# An antibody Fv against a ribonuclease P protein

The starting design is an antibody Fv whose heavy and light chains both meet the target, the ribonuclease P protein component from the Microgenomates group. All structures and outcomes here come from computation, and none from experiment.

Target: MMLRKENRLTKRVDFQKVLKQGKMVQGRLFSLSFLKSPEDFQPKFGIIVSNKISKRAVARNRIRRLLREAIRKSLVRAPRGSIFVLLTKKSALEAKSNQVEDDLKYMFSKCGI

Starting design: VH: EVQLVQSGAEVKKPGASVKVSCKASGYTFTNHYMHWVRQAPGQGLEWMGRIRPSDGKTNYAQKFQGRVTMTRDTSISTAYMELSRLRSDDTAVYYCARSPEPYWGQGTLVTVSS VL: QSVLTQPPSVSEAPRQRVTISCSGSSSNINPEWIHWYQQLPGKAPKLLIYYYNIRPAGVSDRFSGSKSGTSASLAISGLQSEDEADYYCAAFDDSLKVYVFGGGTKLTVL

Here is the predicted structure of the unmutated complex.
Amino acid sequence: MMLRKENRLTKRVDFQKVLKQGKMVQGRLFSLSFLKSPEDFQPKFGIIVSNKISKRAVARNRIRRLLREAIRKSLVRAPRGSIFVLLTKKSALEAKSNQVEDDLKYMFSKCGI
Amino acid sequence: EVQLVQSGAEVKKPGASVKVSCKASGYTFTNHYMHWVRQAPGQGLEWMGRIRPSDGKTNYAQKFQGRVTMTRDTSISTAYMELSRLRSDDTAVYYCARSPEPYWGQGTLVTVSS
Amino acid sequence: QSVLTQPPSVSEAPRQRVTISCSGSSSNINPEWIHWYQQLPGKAPKLLIYYYNIRPAGVSDRFSGSKSGTSASLAISGLQSEDEADYYCAAFDDSLKVYVFGGGTKLTVL
């Protein structure tokens, strides 16, 4: 299941901005960079799963699906004007859906959300 | 845990002003908008406005434009709502609420009577 | 200005299903962004459904949301006496940057 259009970060330049200027927090399965914009829009999420995590597209897509579902369940917490980039760690390859959810909740709390 | 603690009940005369406070804890105060919602006795919820604590930018419901002022003090994580030129139909419970995950304050009863 | 219209009351028997509608008066209200709140007597409102169909943690799966056209609906299945409450829809008008509550629907479980 894909995130709603308004909740997707899509442009490469925007990913780079969040990674450079955002508050970075570490989870067990992911890293999260959090940036607040002065503009008032729905929260946006970008997901990075590099080939270094797995060369298999099926494995990378599984991680994306698990993370999208976790994001959807936590969307109520994300403030308007917030932008998030999630960086996948190798530990996410064997993660179950509840572990991904718990890791996201933990990282949100570390961001003061 | 997230908490929003509001100032105590107030009794005011018509024409006066009231200022209700809402102290936030358990999260980074400047990360989330703070909303003010009121409810007159036996009536529905009425959105009054919101404030962005990071820069103080506000959006007010048209009905309250010109009578409501929302402010905040980020050093003490507190939001304020001031309503002026009070009338008897301003008698209500006034709530602060964080968004989008709504934690609500306990409510502040404001009674306007002569 | 935007208005959200709800029926003033609905009633249904225990263990049955009820729906509560919420429709906007203008095209500025996107039903995908409608929220639903439950307010028990004497209590502050509680979020039941976010973004028309997302249920927050701790909310029973007896509560569900849907949309059709410019309208959203809250459904409550397996009705229980503790579901007697006022139910409000709410939405953010993104063009005017204002939030709007519906008038509320009183649910009676007969």

H: and L: mark the binder's heavy and light chains, each numbered sequentially. Residues without a prefix belong to the target.

CDR-H1 lies against Phe34, Lys36 and the target's C-terminal residues, while CDR-H3 covers Val76 to Pro79. CDR-L2 meets Arg4, Arg72 and Leu75, and CDR-H2 and CDR-L3 share the loop residues Asp40 and Arg80. Each variant is compared with its parent, the best design so far.

## Variant 1

Q: What does H:p.Asn31His/H:p.Arg50Ser do?

A: The modelled interface deteriorates sharply, and no reliable pose emerges. In the parent, H:Asn31 in CDR-H1 rests on Phe34 and hydrogen-bonds to the backbone of Cys111 and Gly112, while H:Arg50 in CDR-H2 forms a salt bridge with Asp40. Histidine may fit the first site poorly, and serine cannot supply the charge for the second.

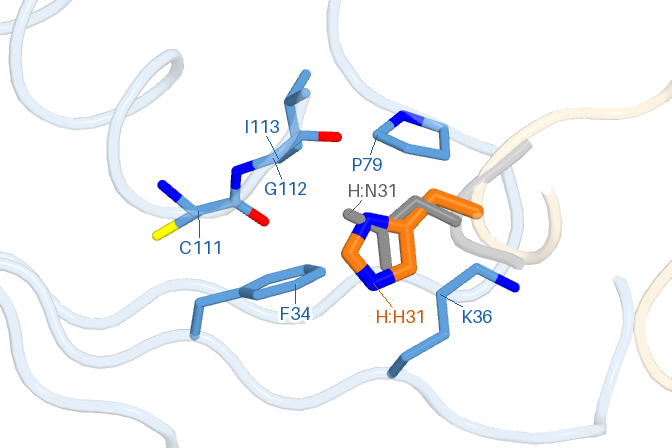
H:p.Asn31His near Phe34, Cys111 and Gly112, with the old side chain gray, the new one orange and target residues blue. Each close-up shows one of several predicted models, with close polar atoms joined by dashes; some don't hold up in repeat predictions, and the text doesn't count them.

## Variant 2

Q: How does L:p.Tyr51Ile/L:p.Asp94Trp fare?

A: It is predicted to diminish binding greatly, leaving the pose uncertain. L:Tyr51 in CDR-L2 lies against Arg4, Gln42 and Leu75 and hydrogen-bonds to Gln42, while L:Asp94 in CDR-L3 pairs with Arg80. Losing either the broad tyrosine ring or the negative charge could be responsible.

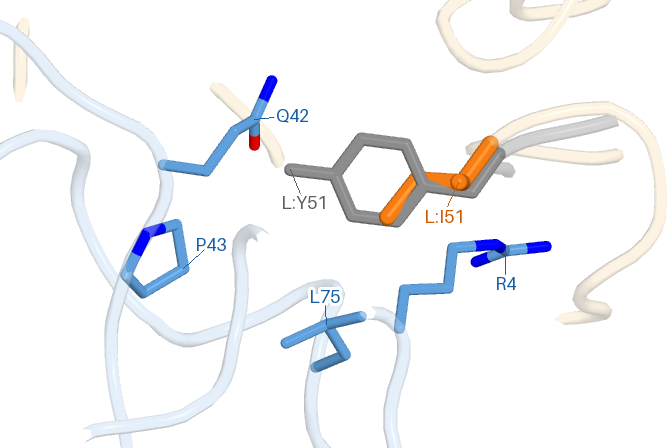
L:p.Tyr51Ile laid onto the parent's pose, with Arg4, Gln42 and Leu75.

## Variant 3

Q: What follows from H:p.Asn31His/L:p.Tyr52Thr?

A: Computed binding goes far down, with no dependable pose. Threonine replaces a CDR-L2 ring that leans on Arg4. Histidine at H:31 is shared with variant 1, which casts suspicion on it without isolating its effect.

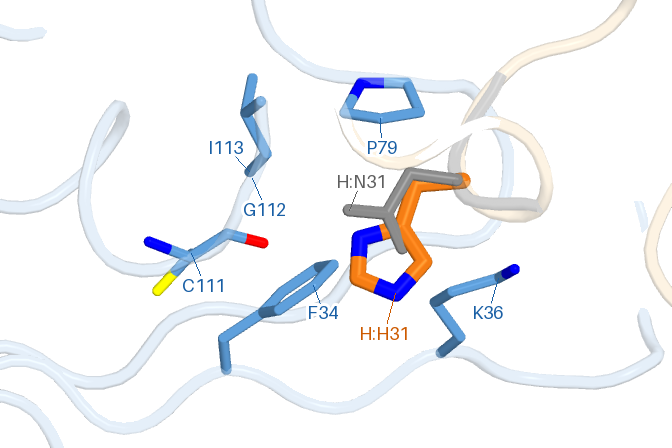
H:p.Asn31His superimposed on the parent's pose, beside Phe34, Cys111 and Gly112.

## Variant 4

Q: What is the effect of H:p.Asn31Asp/H:p.His32Tyr/H:p.Glu101Gln?

A: The combination is computed to be highly unfavorable and cannot be placed confidently. Aspartate keeps asparagine's shape but loses its hydrogen-bond donor. Tyrosine enlarges H:His32, which bonds to the Arg77 backbone and contacts Pro79 and Ile113. Glutamine neutralizes H:Glu101 in CDR-H3, the salt-bridge partner of Arg77. These effects cannot be separated.

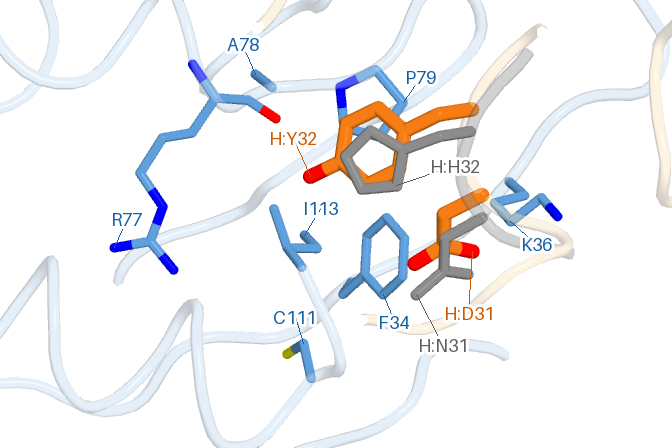
H:p.Asn31Asp/H:p.His32Tyr laid onto the parent's pose, with Phe34, Arg77, Pro79 and Ile113.

## Variant 5

Q: What happens with H:p.Asn31Asp/H:p.Glu101Leu/L:p.Tyr99Arg?

A: It is predicted to be strongly deleterious, and the pose is again unresolved. H:31 loses its amide and H:101 its charge, while arginine replaces a CDR-L3 tyrosine with no consistent target contact. Aspartate may be poorly suited to the backbone that H:Asn31 bonds to, though the other mutations could contribute.

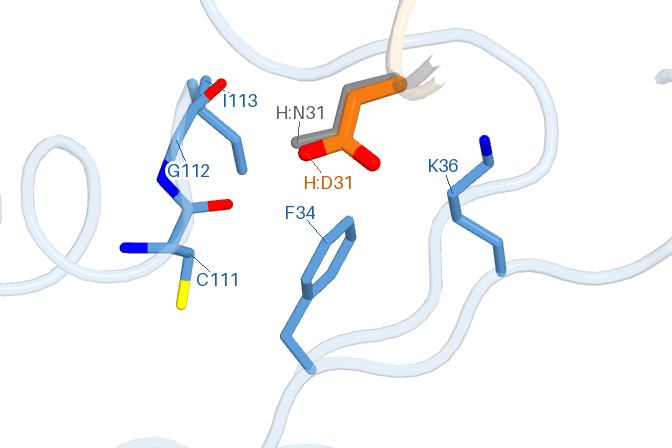
H:p.Asn31Asp overlaid on the parent's pose, near Phe34, Cys111 and Gly112.

## Variant 6

Q: How does H:p.Asn31Lys/H:p.Arg50Leu compare with the parent?

A: Computed binding drops steeply, without a trustworthy pose. Lysine brings a long, positive side chain near Lys36, and leucine cannot form a salt bridge with Asp40. The results with histidine, aspartate and lysine together suggest that H:31 suits a small, neutral amide.

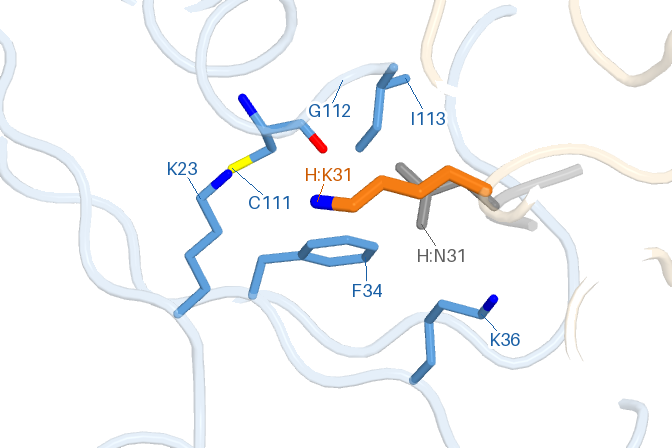
H:p.Asn31Lys laid onto the parent's pose, with Phe34, Lys36 and Gly112.

## Variant 7

Q: What does L:p.Phe92Glu/L:p.Asp94Asn do?

A: The modelled interface deteriorates greatly. In CDR-L3, L:92 trades packing against Arg80 for a salt bridge, while L:94 trades its salt bridge for a hydrogen bond to the same arginine. The backbone hydrogen bond from H:Thr30 to Lys36 also disappears. Relocating the charge apparently does not replace the original pairing of ring and acid.

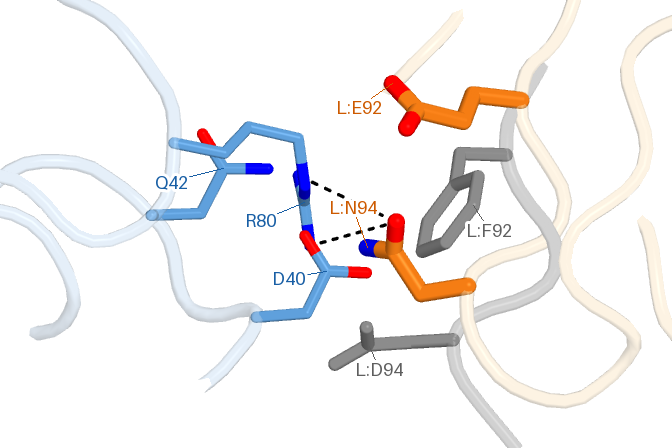
L:p.Phe92Glu/L:p.Asp94Asn with Asp40, Gln42 and Arg80.

## Variant 8

Q: What comes of H:p.Thr30Val/L:p.Tyr50Gly?

A: The pair is predicted to boost binding and becomes the parent. H:Val30 in CDR-H1 only grazes Lys36, losing threonine's backbone hydrogen bond. At framework position L:50, tyrosine lay on Leu75 and Val76, whereas glycine just brushes Val76.

Nearby, L:Tyr51 gains packing on Val76 but loses its backbone hydrogen bond to Arg4. L:Ile54 gains contact with Lys73, and L:Glu32 with Arg4. Removing the ring may let its neighbors settle against the target helix, but neither mutation is tested alone.

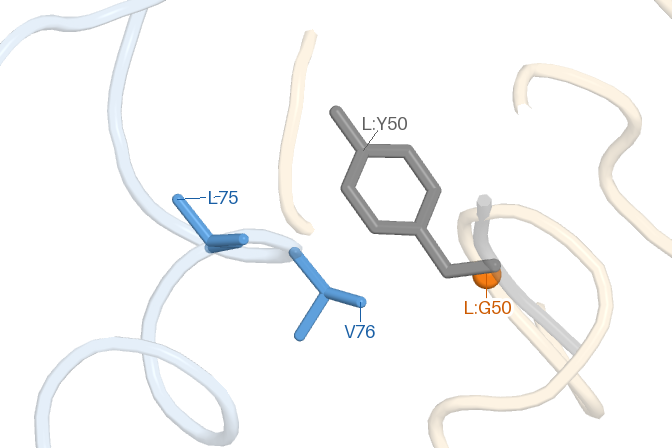
L:p.Tyr50Gly beside Leu75 and Val76.

## Variant 9

Q: How does H:p.Pro100Trp/L:p.Ile54Glu fare?

A: It is computed to be very unfavorable. H:Pro100 in CDR-H3 fits against Val76 through Pro79, but tryptophan holds no consistent contact. L:Ile54 in CDR-L2 spans Arg72, Lys73, Leu75 and Val76, whereas glutamate retains only Arg72. H:Glu101 also exchanges its backbone hydrogen bond to Val76 for packing. This stretch seems to suit compact, nonpolar partners despite its positive charges.

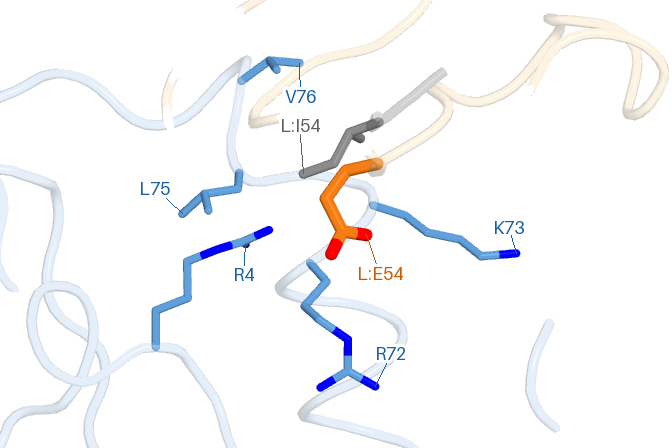
L:p.Ile54Glu with Arg72, Lys73, Leu75 and Val76.

## Variant 10

Q: What is the effect of H:p.Tyr33His/H:p.Glu101Met/L:p.Tyr52Met?

A: The modelled interface improves, and this variant becomes the parent. H:33 in CDR-H1 goes from grazing Asp40 and Arg80 to grazing only Asp40, and L:52 remains marginal to Arg4. H:Met101 has no stable target contact, so glutamate's Arg77 salt bridge and Val76 backbone hydrogen bond prove dispensable here.

Elsewhere, L:Tyr51 regains its backbone hydrogen bond to Arg4 and L:Lys97 packs against Asp40, while H:Pro100 loses Pro79 and L:Glu32 loses packing on Arg4. These contacts do not clearly explain the gain.

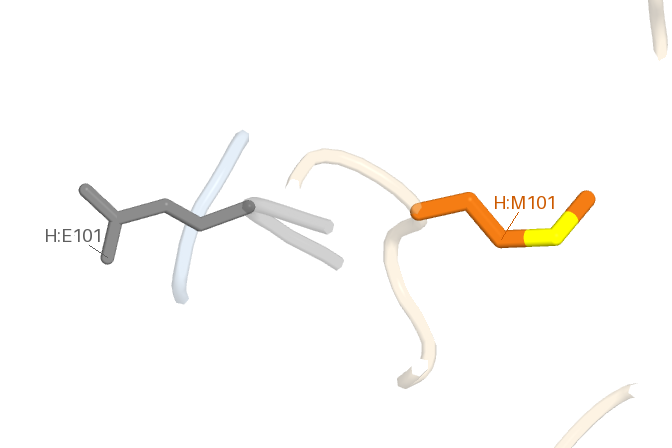
H:p.Glu101Met with the old binder laid onto the new pose and no target residue close enough to draw.

## Variant 11

Q: What happens with H:p.Arg50Asn/H:p.Arg98Ile?

A: Computed binding falls heavily, and no convincing pose remains. H:Arg98 in CDR-H3 only skims Arg77 and Ile113, though it might support the loop. Asparagine at H:50, like serine and leucine earlier, removes the charge facing Asp40. That salt bridge probably matters, even with the like-charged Arg80 nearby.

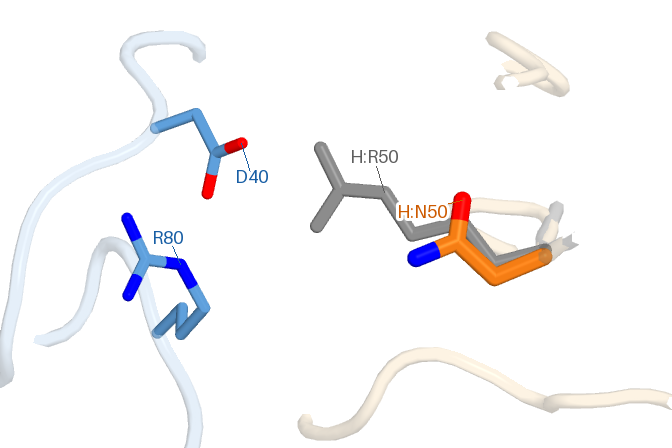
H:p.Arg50Asn superimposed on the parent's pose, with Asp40 and Arg80.

## Variant 12

Q: What follows from H:p.Tyr27Ser/L:p.Ile54Leu?

A: The pair is predicted to be severely deleterious, with no secure pose. H:Tyr27 has only slight contact with Gly112 and Ile113, but its ring may brace CDR-H1. Leucine keeps L:54 hydrophobic while changing the branching that fits Arg72, Lys73 and Leu75. The contacts alone do not account for so large a loss.

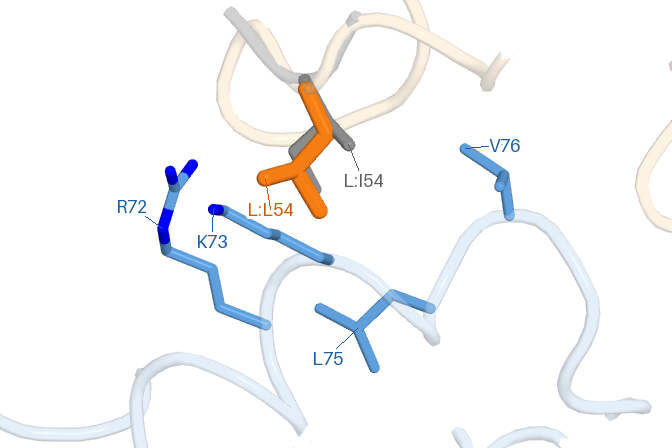
L:p.Ile54Leu laid onto the parent's pose, near Arg72, Lys73 and Leu75.

## Variant 13

Q: What does L:p.Asn53Glu/L:p.Phe92Arg/L:p.Asp94Gly do?

A: It is predicted to diminish binding. L:53 in CDR-L2 replaces a hydrogen bond to Arg72 with salt bridges to Arg4 and Arg72. L:Arg92 pairs with Asp40 and still lies against Arg80, now charge against like charge. L:Gly94 gives up the Arg80 salt bridge, and hydrogen bonds from H:Asn31 to Lys36 and L:Lys97 to Asp40 vanish. The new salt bridges apparently fail to repay these costs.

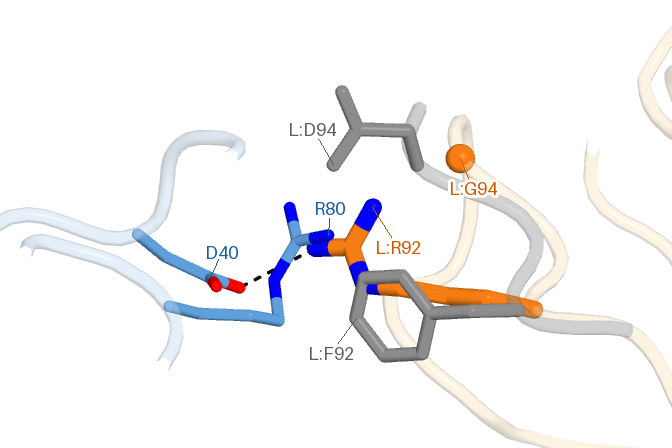
L:p.Phe92Arg/L:p.Asp94Gly with Asp40 and Arg80.

## Variant 14

Q: How does H:p.Pro100Phe/H:p.Pro102Val/L:p.Glu32Tyr fare?

A: The modelled interface deteriorates drastically, leaving no credible pose. H:Pro100 rests on Val76, Arg77 and Ala78, and H:Pro102 brushes Val76, so replacing both may reshape CDR-H3. Phenylalanine, like tryptophan earlier, may also be too bulky. In CDR-L1, tyrosine cannot keep the salt bridge that L:Glu32 makes with Arg4 in this parent.

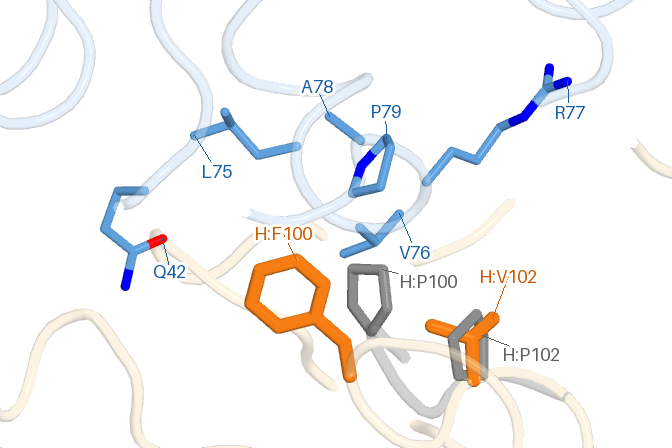
H:p.Pro100Phe/H:p.Pro102Val overlaid on the parent's pose, with Val76, Arg77 and Ala78.

## Variant 15

Q: What comes of H:p.Tyr27Ile/H:p.Tyr103Met/L:p.Glu32Gln?

A: Computed binding goes far down, and the Fv adopts a different pose. H:27 loses its light contact with Gly112 and Ile113, as does H:103 in CDR-H3 with Arg77. L:Gln32 leaves Arg4 to pack against Gln21 and bond to its backbone. Losing the charge or the supporting rings could explain the move.

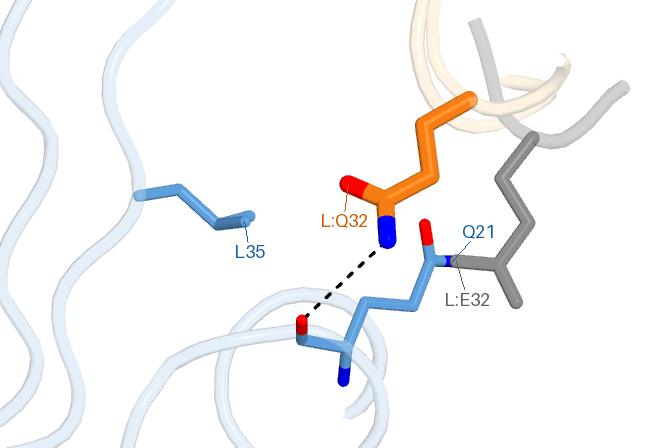
L:p.Glu32Gln with the old binder laid onto the new pose, beside Gln21 and Leu35.

## The resulting design

Variant 10 is the best overall, carrying H:p.Thr30Val/H:p.Tyr33His/H:p.Glu101Met/L:p.Tyr50Gly/L:p.Tyr52Met. Its interface is confidently modelled, and its predicted binding is far better than the starting design's.

Final design: VH: EVQLVQSGAEVKKPGASVKVSCKASGYTFVNHHMHWVRQAPGQGLEWMGRIRPSDGKTNYAQKFQGRVTMTRDTSISTAYMELSRLRSDDTAVYYCARSPMPYWGQGTLVTVSS VL: QSVLTQPPSVSEAPRQRVTISCSGSSSNINPEWIHWYQQLPGKAPKLLIGYMNIRPAGVSDRFSGSKSGTSASLAISGLQSEDEADYYCAAFDDSLKVYVFGGGTKLTVL

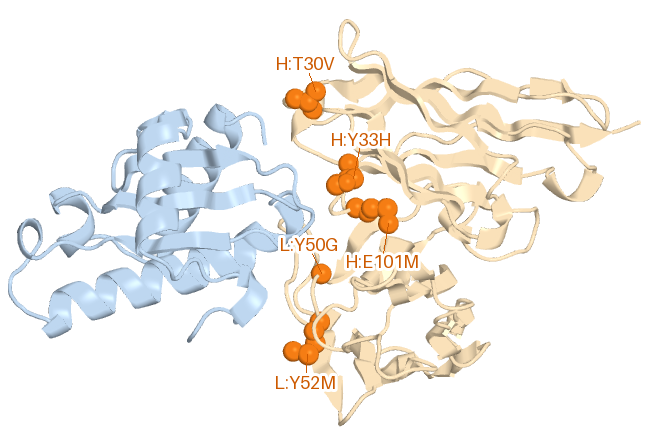
The final complex, with the target pale blue, the binder pale orange and side chains that differ from the start as orange spheres.

## What this target wants

Because mutations always come in groups, these preferences are inferences. The predictions favor a small, neutral amide at H:31 against Phe34 and the backbone of Cys111 and Gly112. Along Arg72 to Ala78, they favor close packing from proline at H:100, tyrosine at L:51 and isoleucine at L:54, with room left at L:50.

They also favor well-placed charges: arginine at H:50 for Asp40, glutamate at L:32 for Arg4, and aspartate at L:94 beside phenylalanine at L:92 for Arg80. Arg77 needs no acidic partner at H:101.

The predictions argue against bulky rings at H:100, removing the ring at H:27, and trading established packing for new salt bridges.